# A minibinder along the N-terminal strand of ModE

A lone phenylalanine, on a helix near the N-terminal strand, was the only aromatic residue at this site on ModE, a transcriptional regulator from Gammaproteobacteria. All structures and binding outcomes here were computed, and none was measured.

Target sequence: MKNTEILLTIKLQQALFIDPKRVRLLKEIQQCGSINQAAKNAKVSYKSAWDHLEAMNKISPRPLLERNTGGKNGGGTALTTYAERLLQLYDLLERTQEHAFHILQDESVPLDSLLTATARFSLQSSARNQFFGRVAQQRIIDSRCVVDVNVQGLPTPLQVSITTKSSARLKLITEKEVMLMFKAPWVKISEQPLANQPNQFPVNIKSLNEEEAILQFAESNIEFCATVHQPNQWQIEQQVWIHIDQEQIILATLG

Starting binder: LSEDEVRIDLTLDIFQDKNGEWKYTVIIIIETADKRVYIEYDSDGKSVIEEWENGKRIRRRRR

Predicted structure:
Amino acid sequence: MKNTEILLTIKLQQALFIDPKRVRLLKEIQQCGSINQAAKNAKVSYKSAWDHLEAMNKISPRPLLERNTGGKNGGGTALTTYAERLLQLYDLLERTQEHAFHILQDESVPLDSLLTATARFSLQSSARNQFFGRVAQQRIIDSRCVVDVNVQGLPTPLQVSITTKSSARLKLITEKEVMLMFKAPWVKISEQPLANQPNQFPVNIKSLNEEEAILQFAESNIEFCATVHQPNQWQIEQQVWIHIDQEQIILATLG
Amino acid sequence: LSEDEVRIDLTLDIFQDKNGEWKYTVIIIIETADKRVYIEYDSDGKSVIEEWENGKRIRRRRR
């Protein structure tokens, strides 16, 4: 088997935003909570590390770093939710190496479907929820195609409702790798499960601010982001239910 | 590159044009020891595919 190296560069406004070196630096900050230590771990000078971070922050549409304010682990530097999602997007795009090569050989597979969906919703939009999964099955219900997608860490598949034309365009087959994307406003929170609704999960409120809640699925590290209009009605550590409308999930193929 | 190595360079450029409309350009370069495939695609639906063998371009397709 050939040794394959992926060098992914993302530019924003025609300027270098992230590349393999900068991703490594961000991941080291995520792991150790210190820019100085992250620079050492990434084998770059402290000055070089700060130059990279300054360059990224100059063009980033949202903050990449935030200060930990003396919580459980004391002070330090952490990635923002936006930066964590950016790293997830970057990892997803890297994992398409074999599919990218096959896409180039197979003119019937749309080259731009994954990149278009990703670029539109992950780097420019408020699509705060992005998951990688595999197609489990498809069913035709009332002239629509309901696609079950297995996501590692979830006990049941996520259900996505698309047109039969879209299903054909995406060439969905069992075990095909897909990306699921949905915006924070599309994640509904309730105290009780809704009768006869798909895509419901019991979650704990991990964090809460004036605009958003981060919701953790209790038996895994899976997190959801939901828009909150009245944050005082909820409390951190509260167990609630989320519901995601199967028609609001954007499905993109990896290859 | 050695004969057992494959390098894939993917560049995604996301930008606003003068009217404030979001646009993108994707460039994918696949290199082996003796071959190079260049793919460029943009948000206007334009694309270019070029194939190179031993330093010589042997195909070019444009949409």

The binder's first strand paired with the target through backbone hydrogen bonds running from target Asn3 to Gln13. Each variant was made from the reference, the best design up to that point, and compared with it.

## The middle of the paired strand

In Leu10Ser/Thr11Val/Arg61Ile, binder Leu10 had rested on target Leu8 and binder Thr11 on target Thr9 and Lys11, while binder Arg61 had no steady partner. In summary, the predicted change was neutral. The pose shifted, the serine hydrogen-bonded to target Gln97, and the valine kept only target Lys11, so gains and losses may have cancelled.

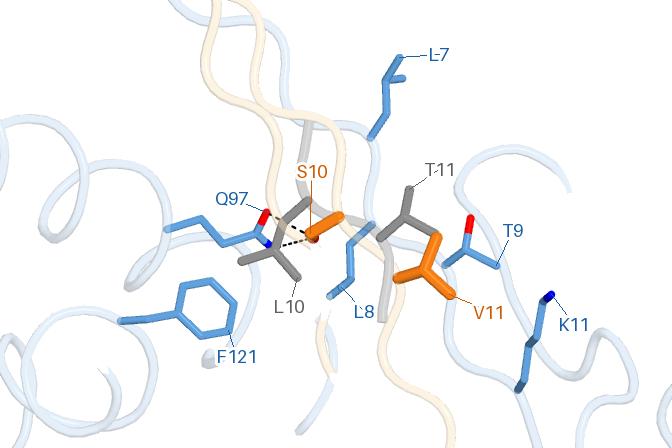
Leu10Ser/Thr11Val, with old side chains gray, new ones orange, and target residues including Leu8, Lys11 and Gln97 blue. Here and below, any dashes link polar atoms that lie close in one sampled model; the text follows the consensus of the predictions, so the two can differ.

Leu10Ala/Asp13Ser/Ile39Val replaced the same leucine, an aspartate touching target Lys11 and Gln14, and an isoleucine grazing target Leu111. This binder was predicted to engage about as tightly as the reference. In a shifted pose, the alanine met target Gln97, perhaps offsetting the lost hydrogen bond to the backbone of target Gln14.

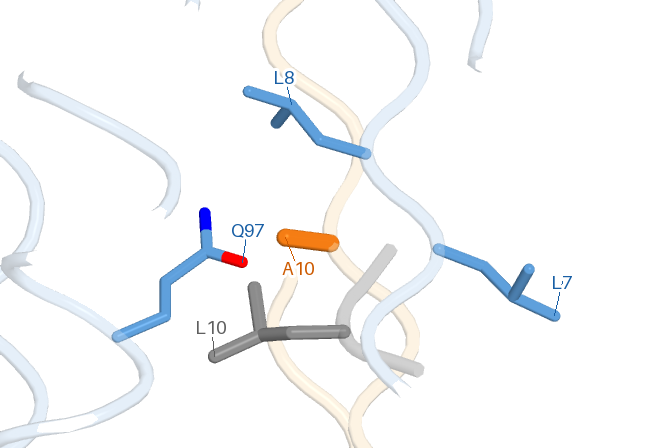
Leu10Ala beside target Leu7, Leu8 and Gln97.

In Asp9Thr/Leu12Tyr/Val37Ile, the aspartate had lain against target Leu7, the leucine had made only backbone bonds to target Thr9 and Lys11, and the valine had no steady contact. The variant was annotated as probably a better binder and became the reference. The tyrosine reached target Leu8 and Ala119 and hydrogen-bonded to target Gln97, while binder Arg7 gained a salt bridge to target Glu5. A ring bridging strand and helices plausibly helped, though its share was not isolated.

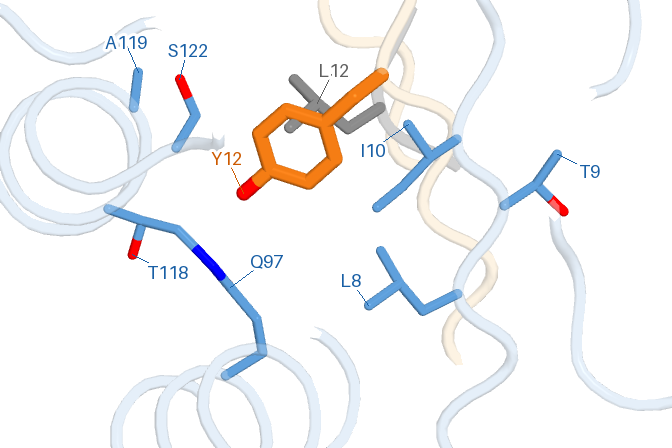
Leu12Tyr among target Leu8, Gln97 and Ala119.

Glu5Asp/Leu10Arg/Tyr24Lys altered a glutamate grazing target Asn3, the leucine now against target Leu8 and Gln97, and a second-strand tyrosine on target Ala119. The prediction amounted to a setback. The arginine kept the leucine's contacts, but the lysine made none, the pose moved, and binder Asp4 lost its backbone bond to target Asn3. Lost ring packing and frayed pairing could each have contributed.

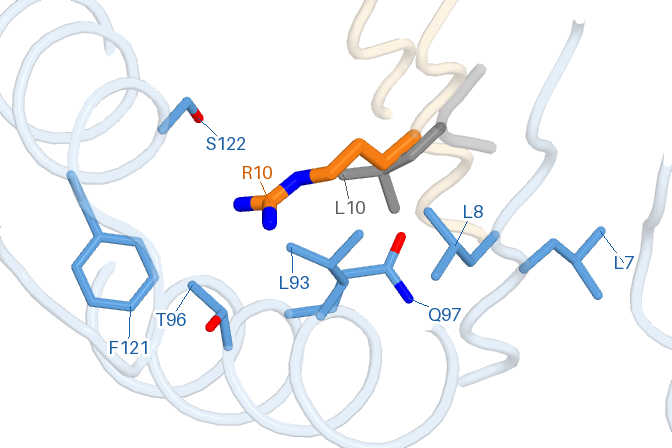
Leu10Arg near target Leu8, Leu93 and Gln97, with the old binder laid onto the new pose.

Glu3Ala/Ile8Met/Asp13Gln changed a loop glutamate brushing target Lys2, an isoleucine against target Thr4 and Phe101, and the aspartate bonded to target Gln14. Modelled binding was less tight than the reference's. The methionine lay against target Gln97 instead, and the glutamine kept only target Lys11. Giving up both the aromatic contact and the hydrogen bond may explain the decline.

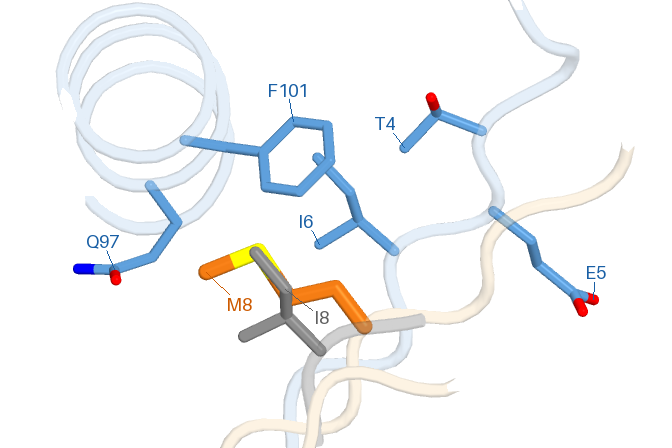
Ile8Met with target Thr4, Gln97 and Phe101.

Arg7Leu/Tyr12Arg/Phe15Tyr replaced the arginine paired with target Glu5, the bridging tyrosine, and a phenylalanine on target Gln13. The annotation was probably a worse binder. Binder Arg12 reached target Leu93 and Ser122, and position 15 kept its contact, but this apparently did not repay the lost salt bridge and bridging ring.

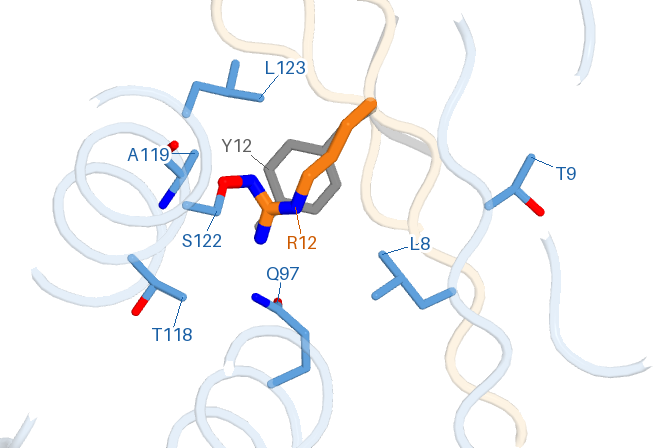
Tyr12Arg among target Leu8, Gln97, Ala119 and Ser122.

Asp4Lys/Leu10Glu/Tyr12Asp changed the loop residue backbone-bonded to target Asn3 and both residues touching target Leu8 and Gln97. In sum, it was a large predicted setback. No reliable pose emerged, so new contacts could not be read. Two neighbouring carboxylates would probably be costly to bury against this largely nonpolar surface.

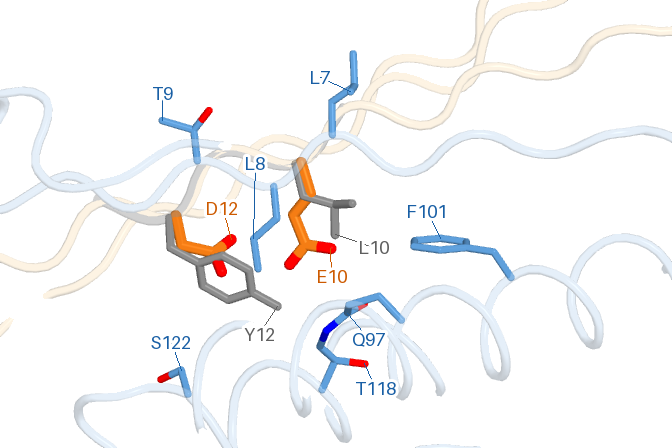
Tyr12Asp/Leu10Glu near target Leu8 and Gln97, with the variant laid onto the earlier design's pose.

## The sheet face and the target helices

Ile39Val alone shortened a third-strand side chain resting on target Leu111. The binder bearing it was expected to hold about as tightly as the reference. The valine had no lasting contact, suggesting that this one had contributed little.

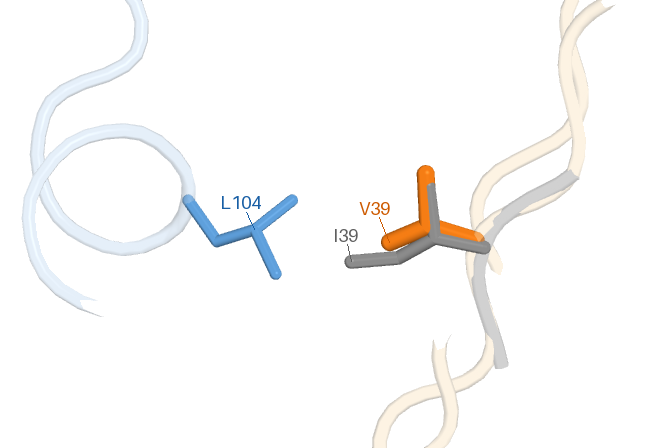
Ile39Val and target Leu104, with the old binder laid onto the new pose.

Glu5Asp/Leu10Ile/Phe15Leu revisited the glutamate near target Asn3, the leucine on target Leu8 and Gln97, and the phenylalanine on target Gln13. It was marked as probably a weaker binder. The aspartate hydrogen-bonded to target Asn3 and position 15 kept its partner, but the pose shifted and the isoleucine lost target Gln97. Branching close to the backbone may have fitted position 10 poorly.

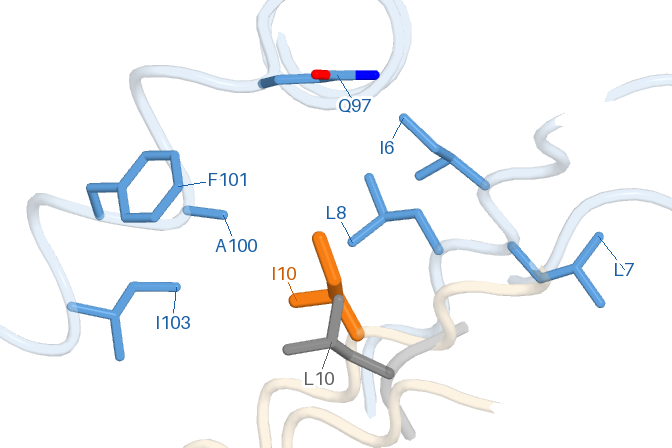
Leu10Ile beside target Leu8, Gln97 and Phe101.

Asp4Gln/Ile8Leu/Tyr12Asp replaced the aspartate paired with target Asn3, the isoleucine on target Thr4 and Phe101, and the bridging tyrosine. The computed result was a large setback. All three kept their backbone bonds in a shifted pose, and the leucine touched target Ile6 and Phe101, but binder Asp12 made no side-chain contact. Both variants carrying Asp12 fared far worse, suggesting an unwelcome charge, although neither isolated it.

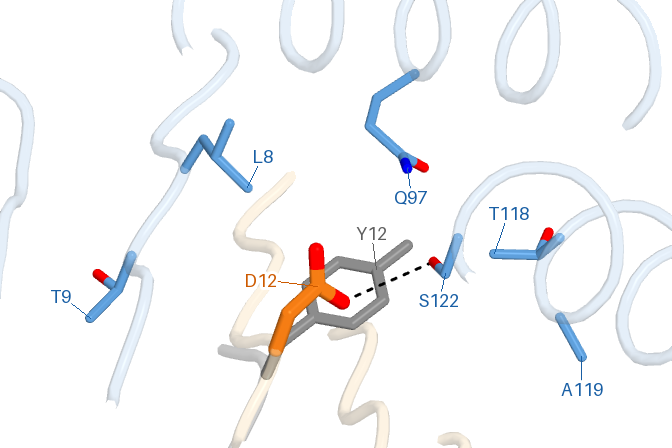
Tyr12Asp among target Leu8, Gln97 and Ala119.

Tyr12Phe/Ile14Val/Phe15Tyr removed the hydroxyl bonded to target Gln97, shortened an isoleucine against target Leu12 and Leu123, and modified the ring on target Gln13. Predicted engagement was looser than the reference's. The pose shifted, binder Phe12 settled on target Thr118, and the valine kept only backbone bonds. Either the missing hydrogen bond or the thinner packing could have been responsible.

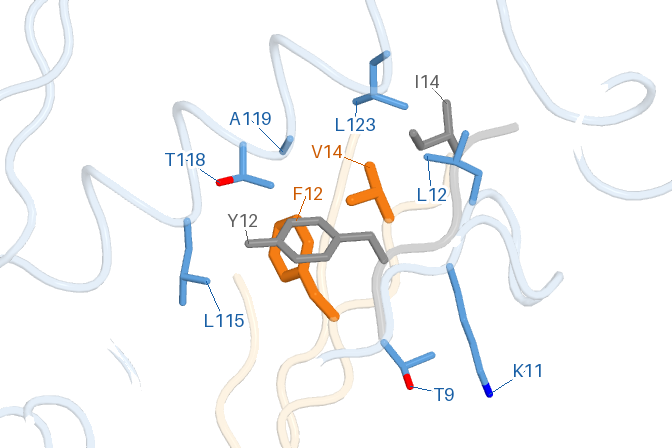
Tyr12Phe/Ile14Val with target Leu12, Thr118, Ala119 and Leu123.

Leu10Ser alone replaced the leucine against target Leu8 and Gln97. It was annotated as probably a better binder and became the reference. The serine hydrogen-bonded to target Gln97, although binder Ile8 left target Phe101 and binder Ile28 left target Leu115. A small hydroxyl plausibly suited the glutamine's amide. The same substitution had earlier been part of a neutral variant, so its benefit may have depended on binder Tyr12 or been masked by its companions.

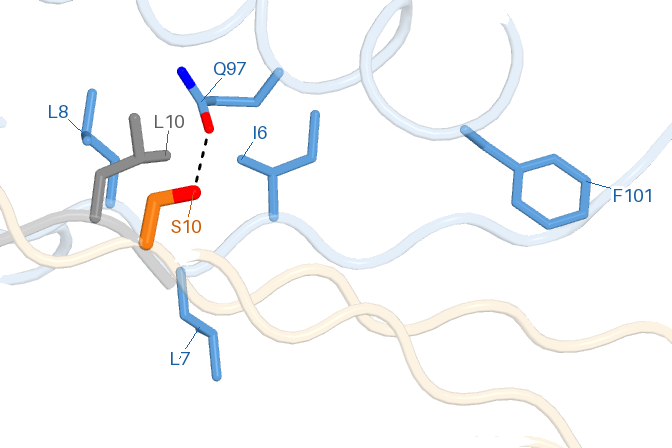
Leu10Ser beside target Leu8, Gln97 and Phe101.

In Glu5Gln/Ile28Ser/Val48Leu, the glutamate had grazed target Asn3, the second-strand isoleucine had grazed target Ala100, and the fourth-strand valine had no steady partner. The prediction was an improvement, and all three were carried forward. The glutamine still brushed target Asn3, the serine just reached target Gln97, and the leucine stayed out of contact. These faint contacts did not explain the gain.

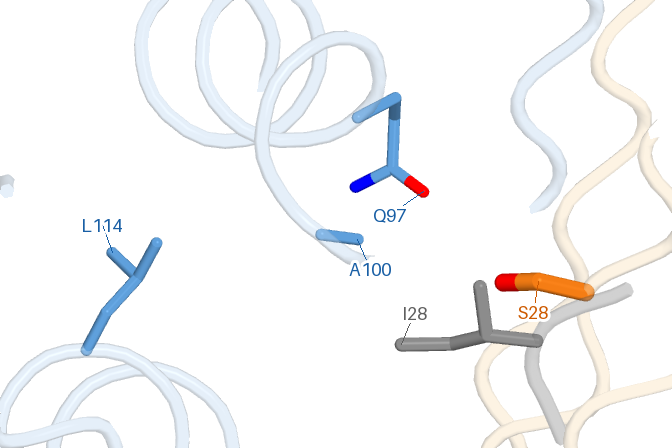
Ile28Ser near target Gln97, Ala100 and Leu114.

Ser10His/Ile39Met/Glu51Asn changed the serine bonded to target Gln97, an isoleucine now on target Phe101 and Leu104, and a glutamate skimming target Phe101. This binder was predicted to engage far less tightly than the reference. The histidine bonded to target Gln97 and Ser122, but the pose shifted and the methionine lay on target Ala119, Arg120 and Leu123. Longer side chains may have displaced the sheet from its seat on target Phe101.

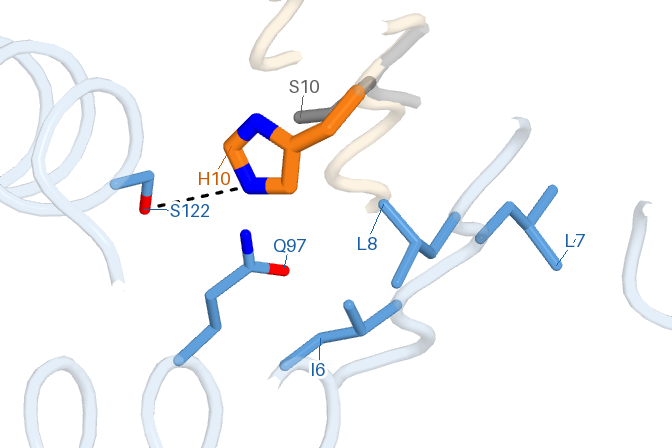
Ser10His near target Gln97 and Ser122, with the old binder laid onto the new pose.

## Either side of the strand's centre

In Ile8His/Gln16Lys/Arg61His, the isoleucine had touched target Thr4, Gln97 and Glu98, the glutamine had hydrogen-bonded to target Gln13, and the arginine had brushed target Gln105. The annotation was probably a far worse binder. Binder His8 bonded to the backbone of target Gln97, but the pose moved, position 16 lost its bond, and binder Tyr12 and Tyr24 lost packing. A polar ring may have fitted the isoleucine's space poorly.

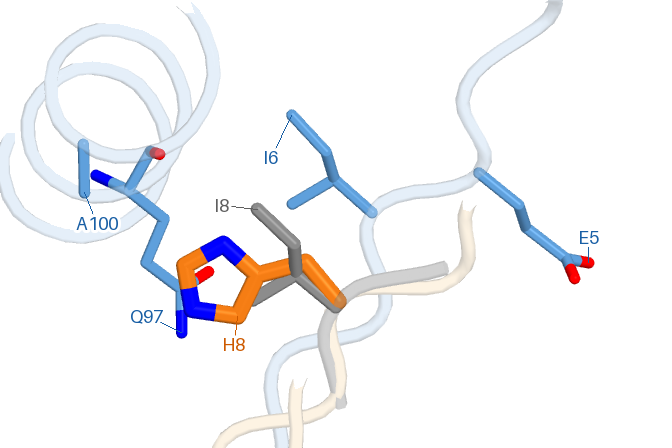
Ile8His near target Ile6, Gln97 and Ala100, with the old binder laid onto the new pose.

Tyr12Leu/Tyr24Gln/Arg61Lys replaced the tyrosine bonded to target Gln97 and now surrounded by target Leu8, Ile10, Leu93, Leu115 and Thr118, along with the tyrosine on target Ala119 and the arginine near target Gln105. Overall, the predicted change was neutral, and the reference stayed. The leucine kept only backbone bonds, while the glutamine hydrogen-bonded to target Thr116. That bond may have compensated, but the contacts did not fully explain such tolerance.

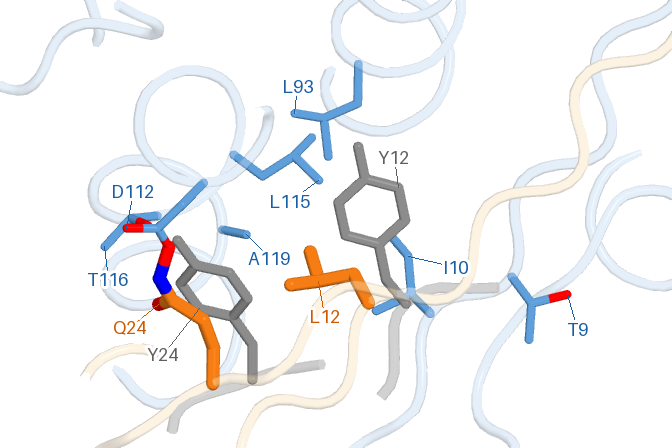
Tyr12Leu/Tyr24Gln with target Leu93, Leu115, Thr116 and Ala119.

## The whole interface

The best design carried Glu5Gln/Asp9Thr/Leu10Ser/Leu12Tyr/Ile28Ser/Val37Ile/Val48Leu. It had a confidently modelled interface and was predicted to bind far better than the start.

Final binder: LSEDQVRITSTYDIFQDKNGEWKYTVISIIETADKRIYIEYDSDGKSLIEEWENGKRIRRRRR

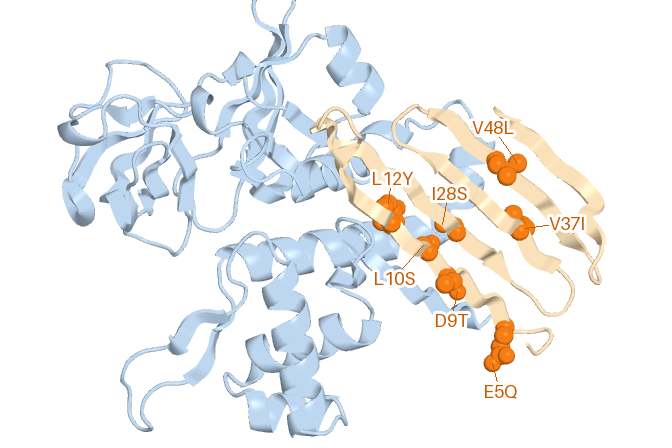
The final complex, with the target pale blue, the binder pale orange, and side chains differing from the start as orange spheres.

The predictions favored a binder paired along target Asn3 to Gln13, with its sheet against the helices. At binder position 10 they favored a small serine bonded to target Gln97, the only gain traced to a single substitution. At position 12 they favored tyrosine, combining nonpolar packing with a bond to the same glutamine, though leucine was tolerated in one combination.

On less direct evidence, they favored keeping binder Ile8 and Ile14 for packing, binder Arg7 opposite target Glu5, and binder Asp13 beside target Gln14. Nonpolar and aromatic side chains at binder positions 30, 37, 39 and 41 covered the patch around target Phe101 and Leu104. The changes to avoid, all seen only alongside others, were charged residues at 10 or 12, especially acidic ones, and histidine at 8 or 10.